# Antibody side chains at the surface of a MerR-like protein

An arginine near the C-terminus of the target, a MerR-like DNA binding protein from Pseudonocardia, is held by both chains of the starting antibody Fv. Structures and binding effects alike are computational predictions, with no experimental measurement behind them.

Target sequence: MNDEPRLVPTSVLARVLGLSDRTIQRYRQLGVLKPDVVSPGGHARWNVEKVRQKLRELAEQGRDEA

Starting Fv: VH: EVQLEESGPELVKPGASVKISCKASGYTFTSQGINWLRQKPGQGLEWIGWVNKRKGLENEKFKDKATLTADTSSSIVYMHLSSLTSDDNAVYFCTRYRKKENRMYWGEGTLLTVSS VL: DILMTQTPLSLPVSLGDQASISCRSSQSLLSKYGISSIEWYLQKPGQSPTLLIYKASKRASGVPDRFSGSGSGTDFTLKISRVEAEDLGVYYCFQIFVPPSTFGAGTKLEVK

Co-folded model of the target and the binder:
């Protein structure tokens, strides 16, 4: 198993998570998600598992008692 | 006993805005969120978003339609719907999940009718 | 957004029959802790929905044991071992794995 984080473009992130590019862009705009890297061309790169975990935390915040 | 009381039915003109409320009783409002759903006539359920005393998250589909806010001092959450059209005709539900009871509480639904 | 596909959309039964409803997600709902974040709801005519099953297989408070949920990852099933009149209505699966949370289209359970 490869333990190195793989960074993917936004389109790949959206496809892997089952979300639209527009949804990922909105979450970035809101500050909910931050790219791991922004390339010199301005393209966001993402760690899929890190993003998945953050989104799961957000879903739980809407349902769990503090 | 926990209850969620929604504001009553709304009949509004196209282009108007409406603010639907959900008042929680029978518990102290906490950081746990209130979720909003809608159900168009004869159709299924859609998740709009959630809000708690600190923040909220709206479904991108509704980013320009719905704004969710909470007044934690009164245990009331609000959903503001703007630029209404007949596409917004639906029953709007607020819900709260209580983990220690493993139970979901629902408002009775707010019927919104946008007249043409 | 994660698509939740329910089958069948309409399920006519005789009272006393077993009923089985399928829900498939477009992405795995399985967490690293082995929990699938899917719920099942029943909406009876003219009423608000009620929670039946959470975490794929756990019954909510007050739900009769004739209701059972199973499955993991992407394929989930709700079973009703002996359908009673009070079980008629529309069943929805719902994912809360990642936002936006999404419902299946519903399965109407009705008498033949």
């Amino acid at each position: 198993m490869n333990d190195e984080p793989r960074l993917v473009p936004t389109s790949v992130l959206a496809r892997v998570l089952g979300l639209s590019d527009r949804t990922i862009q909105r979450y970035r705009q809101l500050g909910v998600l931050k790219p791991d890297v922004v390339s010199p061309g301005g393209h966001a790169r993402w760690n899929v598992e890190k993003v998945r975990q953050k989104l799961r935390e957000l879903a739980e915040q809407g349902r769990d008692e503090a | 006993e926990v209850q969620l009381e929604e504001s009553g039915p709304e009949l509004v003109k196209p282009g108007a805005s409406v603010k639907i409320s959900c008042k929680a009783s029978g518990y102290t409002f906490t950081s746990q969120g209130i979720n909003w759903l809608r159900q168009k006539p004869g159709q299924g359920l859609e998740w709009i978003g959630w809000v708690n005393k600190r923040k909220g998250l709206e479904n991108e589909k509704f980013k320009d339609k719905a704004t969710l806010t909470a007044d934690t001092s009164s245990s009331i959450v609000y959903m503001h719907l703007s630029s209404l059209t007949s596409d917004d005709n639906a029953v709007y539900f607020c819900t709260r999940y209580r983990k220690k009871e493993n139970r979901m509480y629902w408002g009775e639904g707010t019927l919104l009718t946008v007249s043409s | 957004d994660i698509l939740m596909t329910q089958t069948p959309l309409s399920l006519p039964v005789s009272l006393g029959d077993q009923a089985s409803i399928s829900c498939r997600s477009s992405q795995s709902l399985l967490s690293k802790y082995g929990i699938s974040s899917i719920e099942w709801y029943l909406q009876k005519p003219g009423q608000s929905p009620t929670l039946l099953i959470y975490k794929a297989s756990k019954r909510a408070s007050g739900v009769p044991d004739r209701f059972s949920g199973s499955g993991s990852g992407t394929d989930f099933t709700l079973k009703i071992s002996r359908v009673e009149a009070e079980d008629l209505g529309v069943y929805y699966c719902f994912q809360i794995f990642v936002p936006p949370s999404t419902f299946g289209a519903g399965t109407k359970l009705e008498v033949k």

Heavy- and light-chain residues carry the prefixes H: and L:, target residues carry none, and numbering is sequential along each chain. The arginine, R63, pairs with L:E39 and lies against H:Y97 and L:I96. Each design is compared with the parent sequence, the best one up to that point.

## 1. L:L30V

L:L30V leaves the modelled interaction about the same. Neither leucine nor the shorter valine keeps a steady contact from this CDR-L1 position, and the parent sequence stays.

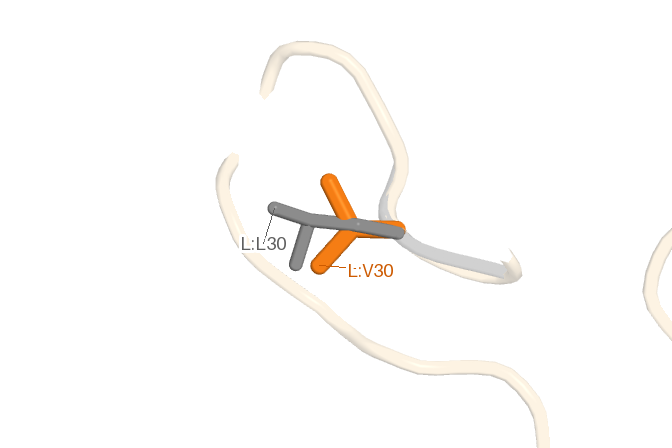
L:L30V, with the old side chain gray and the new one orange; target residues, blue in the close-ups, are too distant to appear here. Only one of the repeated predictions is pictured each time, with dashes for its possible hydrogen bonds; only those that persist from model to model count as bonds in the text.

## 2. H:Q32H

H:Q32H brings a predicted gain and enters the parent sequence. The CDR-H1 glutamine hydrogen-bonds to the R63 backbone and packs against R63, D64 and E65, whereas histidine only grazes the last two. These sparser contacts do not explain the improvement.

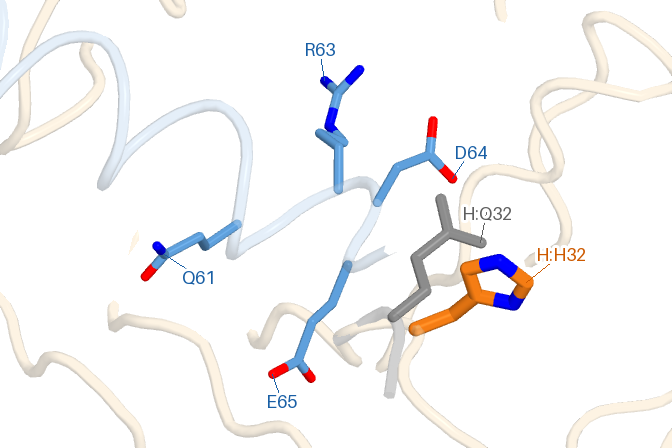
H:Q32H with target Q61, R63, D64 and E65.

## 3. H:L57F

H:L57F is predicted to be harmless but no improvement, and is not kept. In CDR-H2, leucine packs on Y27, while the larger ring also reaches target L30 and L58. H:K55 loses its hydrogen bond to Q61, which may offset the added contacts.

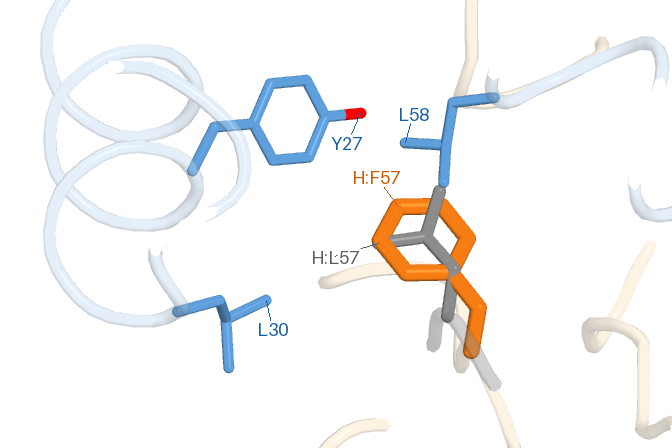
H:L57F with target Y27, L30 and L58.

## 4. H:R54Y

With H:R54Y, predicted binding is essentially unchanged. This CDR-H2 position engages the target steadily with neither a charged nor an aromatic side chain, and arginine remains.

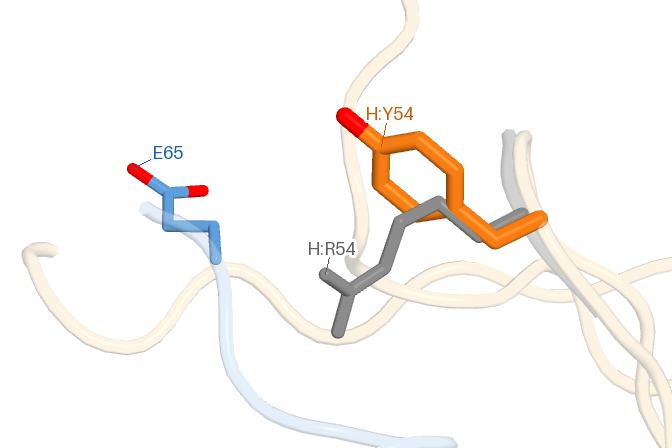
H:R54Y with target E65.

## 5. H:S31D

H:S31D gives neither a predicted gain nor a loss. The CDR-H1 serine brushes E65 and A66, and aspartate brushes Q61 instead. Although R63 loses a hydrogen bond from L:Y41 and packing from L:I96, the design holds level, without displacing the parent sequence.

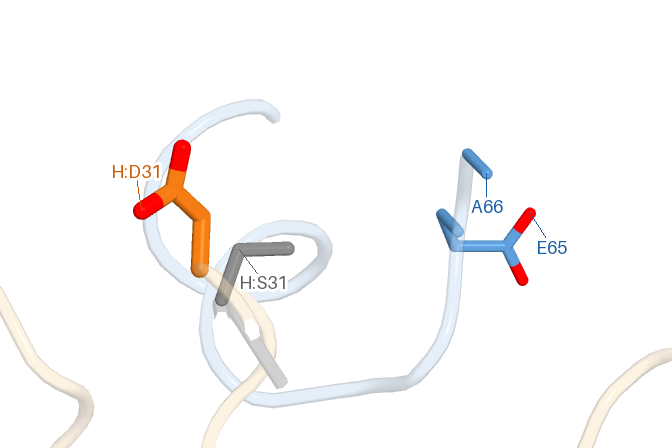
H:S31D with target E65 and A66.

## 6. H:I34Y

The modelled interaction hardly moves with H:I34Y, which is set aside. Both residues make only glancing contact with G62 from CDR-H1, so the extra bulk adds little to the interface.

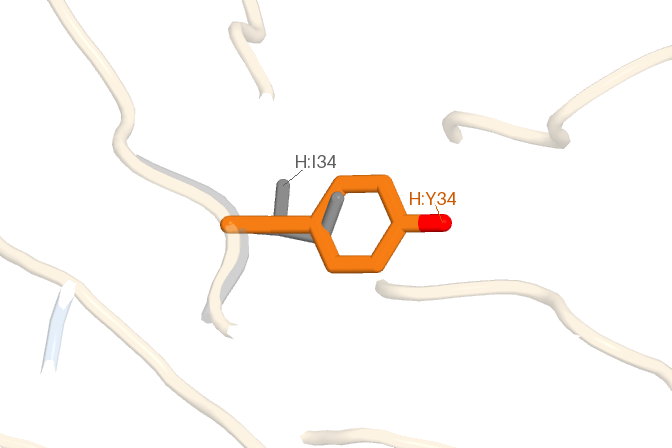
H:I34Y, with no target residue near enough to draw.

## 7. H:K55E + H:Y97R

H:K55E + H:Y97R causes a large predicted loss, and the pair is dropped. In the parent sequence, the CDR-H2 lysine hydrogen-bonds to Q61 and the CDR-H3 tyrosine packs on R63. The new complex cannot be modelled reliably. An arginine beside R63 could be repelled, but the two replacements cannot be judged separately.

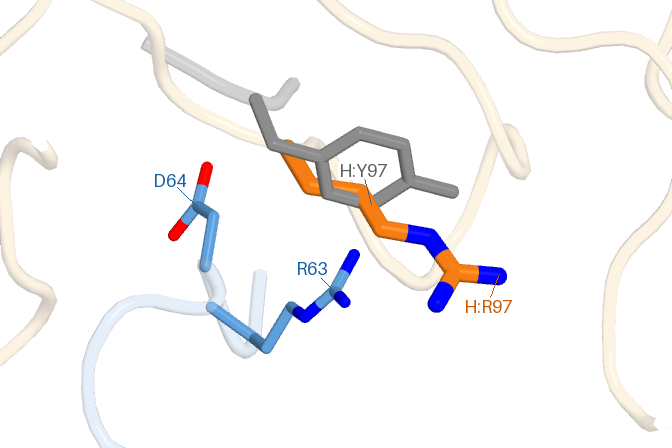
H:Y97R with target R63 and D64.

## 8. L:Q27D + L:S31E

The modelled interaction gets much weaker with L:Q27D + L:S31E, both in CDR-L1, and neither is kept. Glutamine hydrogen-bonds to the R15 backbone and rests on L17 and G18, while serine barely reaches R56. No dependable binding arrangement emerges afterwards. Aspartate is shorter than glutamine and lacks its amide donor, a possible cause that this pair does not isolate.

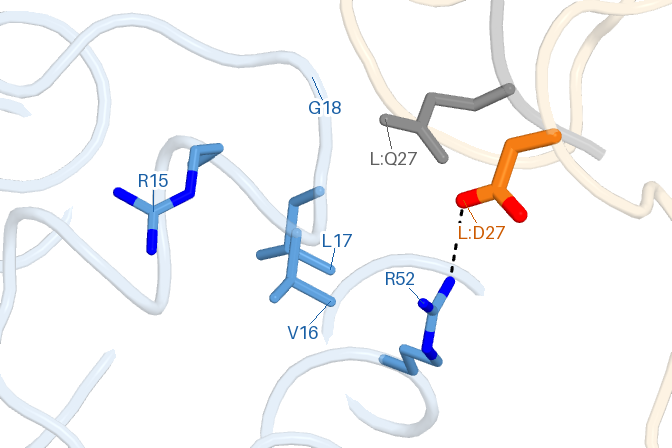
L:Q27D with target R15, V16, L17, G18 and R52.

## 9. L:V98F

L:V98F is predicted to be very harmful, so valine stays in CDR-L3. It packs on L55, whereas phenylalanine spreads over R52, L55 and R56. Contacts form elsewhere too, but L:I2 loses its backbone bond to G18, and H:E60 and H:K63 stop packing on R26. The ring probably pushes the partners out of their original fit.

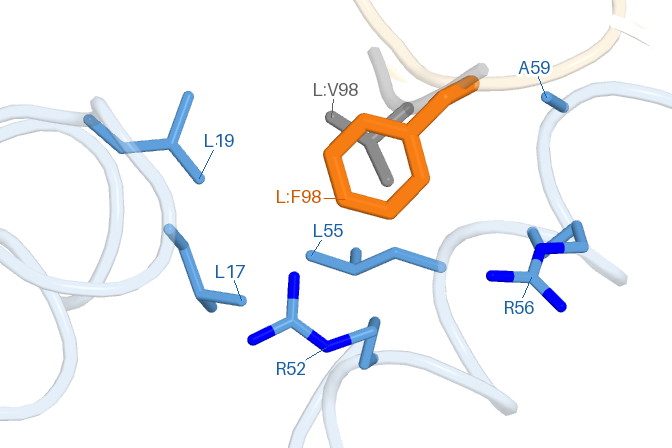
L:V98F with target L17, L19, R52, L55, R56 and A59.

## 10. L:P100Y

A large predicted loss follows L:P100Y, which is discarded. The CDR-L3 proline only skims L19, T23 and Y27, and with tyrosine the antibody has no trustworthy placement. Proline may matter for the loop's shape, or there may be no room for tyrosine.

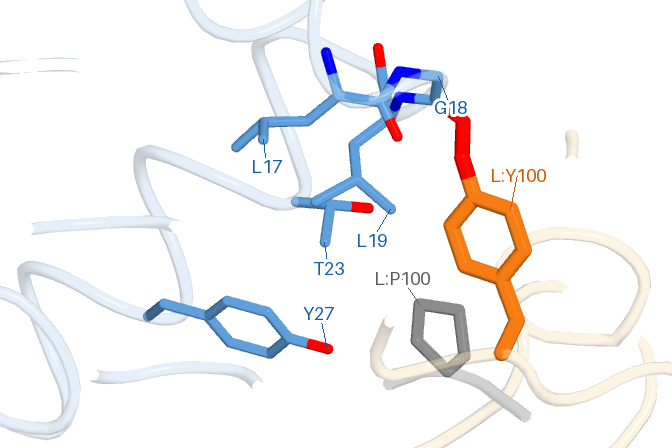
L:P100Y with target L17, G18, L19, T23 and Y27.

## 11. H:S31T

H:S31T is predicted to be harmless, though not helpful enough to keep. With its extra methyl group, threonine packs on A66, which serine merely brushes. Like the earlier aspartate, it suggests a tolerant position.

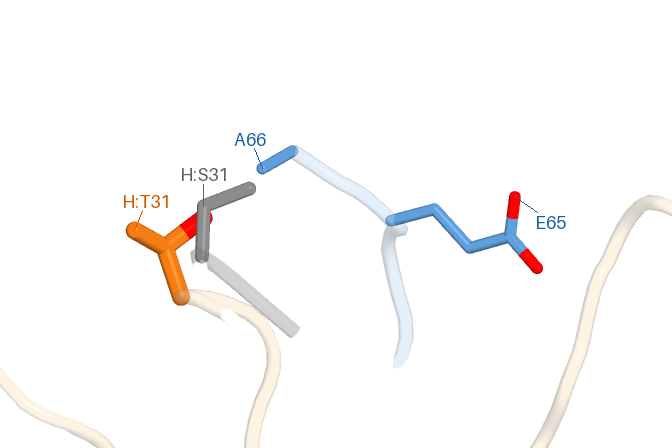
H:S31T with target E65 and A66.

## 12. H:G33S + L:S31D

The modelled interaction gets stronger with H:G33S + L:S31D, and both join the parent sequence. The CDR-H1 glycine scarcely meets Q61 and G62. Serine hydrogen-bonds to the Q61 backbone, packs on G62 and forms a backbone-to-backbone bond with D64. In CDR-L1, aspartate turns a faint contact with R56 into a salt bridge. Elsewhere, H:R96 gains a bridge to E65, while L:F97 leaves R52. Both replacements suit their surroundings, and either could account for the gain.

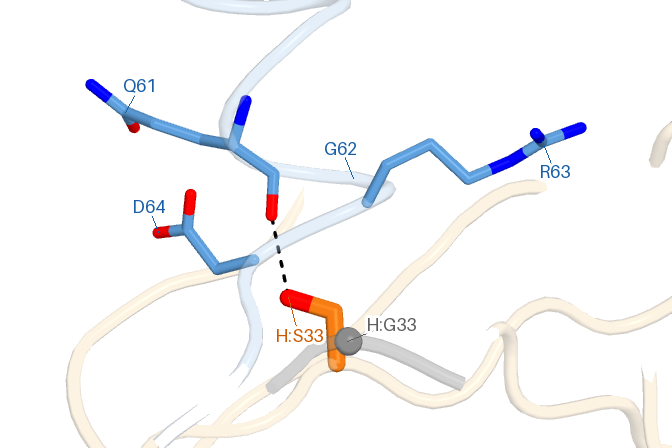
H:G33S with target Q61, G62, R63 and D64.

## 13. L:I96G

L:I96G is predicted to be harmful and is not adopted. The CDR-L3 isoleucine packs on R63, whereas glycine only grazes R56 and A59, and L:D1 loses a hydrogen bond to T23. Removing the side chain probably costs both nonpolar contact and loop stiffness.

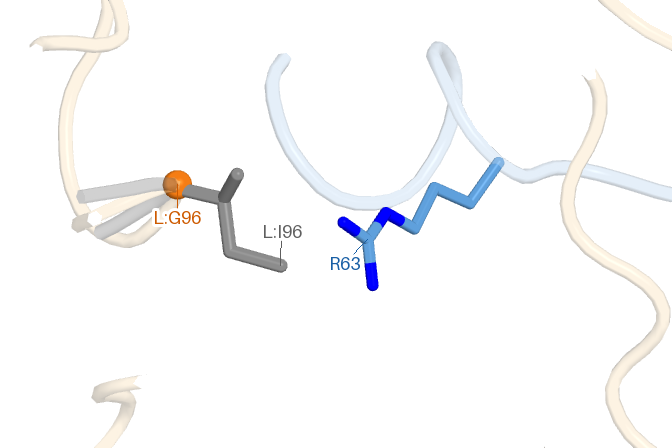
L:I96G with target R63.

## 14. L:S37W

L:S37W is predicted to be helpful and is carried forward. In CDR-L1, a hydrogen bond from serine to R56 gives way to tryptophan packing on it. L:I96 gains a backbone hydrogen bond to R56 and L:F97 returns to R52, while the L:D31 salt bridge disappears. An indole offers arginine a broad, electron-rich face, which plausibly outweighs the lost polar contacts.

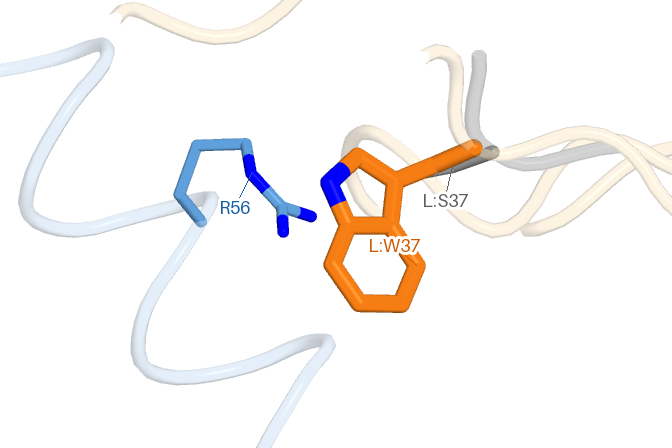
L:S37W with target R56.

## 15. L:P99A

With L:P99A, the modelled interaction gets far weaker, and proline is retained. This CDR-L3 residue packs on Y27 and L55 and hydrogen-bonds to Y27 through its backbone. Alanine has only a backbone bond to L55. Despite some new contacts, bonds to R15, G18 and T23 are lost, suggesting that the proline ring helps seat the light chain.

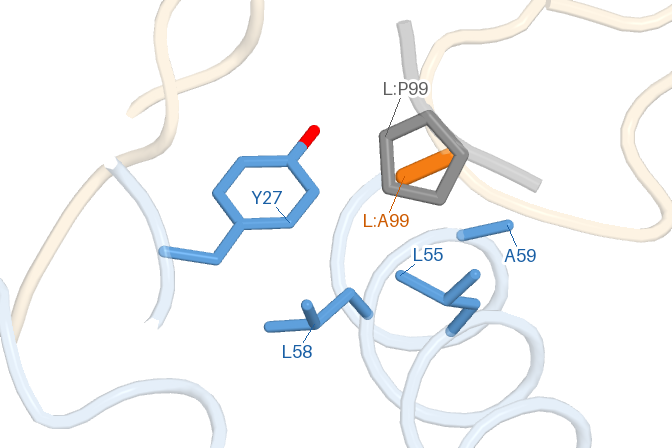
L:P99A with target Y27, L55, L58 and A59.

## 16. L:F97D

L:F97D yields a predicted loss, leaving the parent sequence in place. The CDR-L3 phenylalanine packs on R52 and R56 and makes a backbone hydrogen bond to R56. Aspartate trades these for a salt bridge with R52, apparently a poor substitute for a ring spanning both arginines.

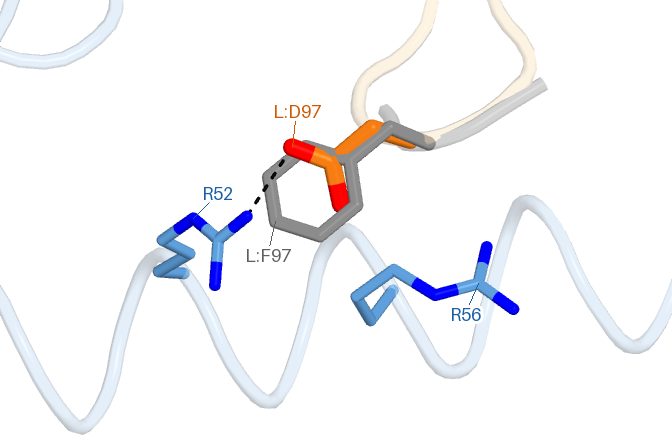
L:F97D with target R52 and R56.

## 17. H:F29V + H:N52R

H:F29V + H:N52R makes no appreciable difference to predicted binding and is not retained. Position H:29 in CDR-H1 has no lasting target contact before or after. In CDR-H2, arginine forms a salt bridge with D64 where asparagine only brushes Q61. That bridge may be worth little, or the valine may cancel it.

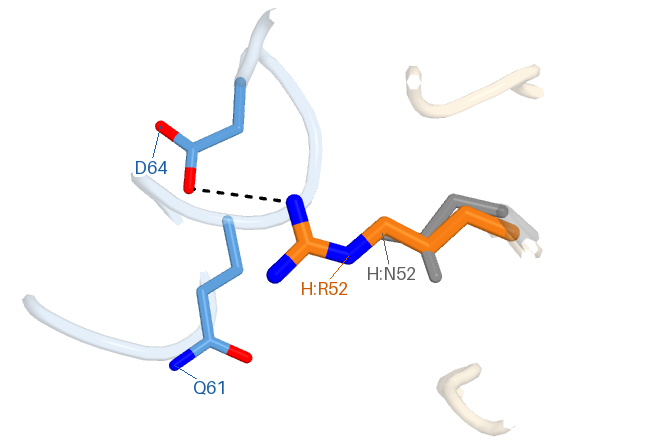
H:N52R with target Q61 and D64.

## The resulting antibody and the target's preferences

The best sequence is design 14, carrying H:Q32H + H:G33S + L:S31D + L:S37W. It shows a large predicted gain over the start, and its interface is modelled with moderate confidence.

Final Fv: VH: EVQLEESGPELVKPGASVKISCKASGYTFTSHSINWLRQKPGQGLEWIGWVNKRKGLENEKFKDKATLTADTSSSIVYMHLSSLTSDDNAVYFCTRYRKKENRMYWGEGTLLTVSS VL: DILMTQTPLSLPVSLGDQASISCRSSQSLLDKYGISWIEWYLQKPGQSPTLLIYKASKRASGVPDRFSGSGSGTDFTLKISRVEAEDLGVYYCFQIFVPPSTFGAGTKLEVK

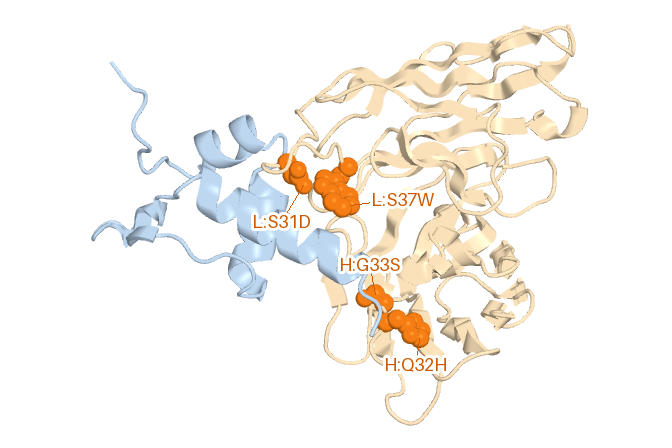
The final complex, with the target pale blue, the binder pale orange and the side chains that differ from the start as orange spheres.

The predictions favor aromatic and nonpolar surfaces against the target's helical arginines: L:W37 on R56, L:F97 across R52 and R56, and L:I96 on R63, which also meets H:Y97 and L:E39. Beside Y27 and L55, they favor the compact CDR-L3 run of L:V98, L:P99 and L:P100.

Along the C-terminal stretch, the preferred model has histidine at H:32, a small hydrogen-bonding serine at H:33 and H:R96 paired with E65. The serine is supported only together with L:D31. H:K55 and L:Q27 supply hydrogen bonds to Q61 and the R15 backbone, and each is replaced only within a pair predicted to be very harmful.

The predictions argue against bulky rings at L:98 or L:100, trimming L:I96 or L:P99, and exchanging the L:F97 ring for an acid. The peripheral replacements tried at L:30, H:31, H:34 and H:54 change little, and extra contacts alone do not ensure stronger predicted binding.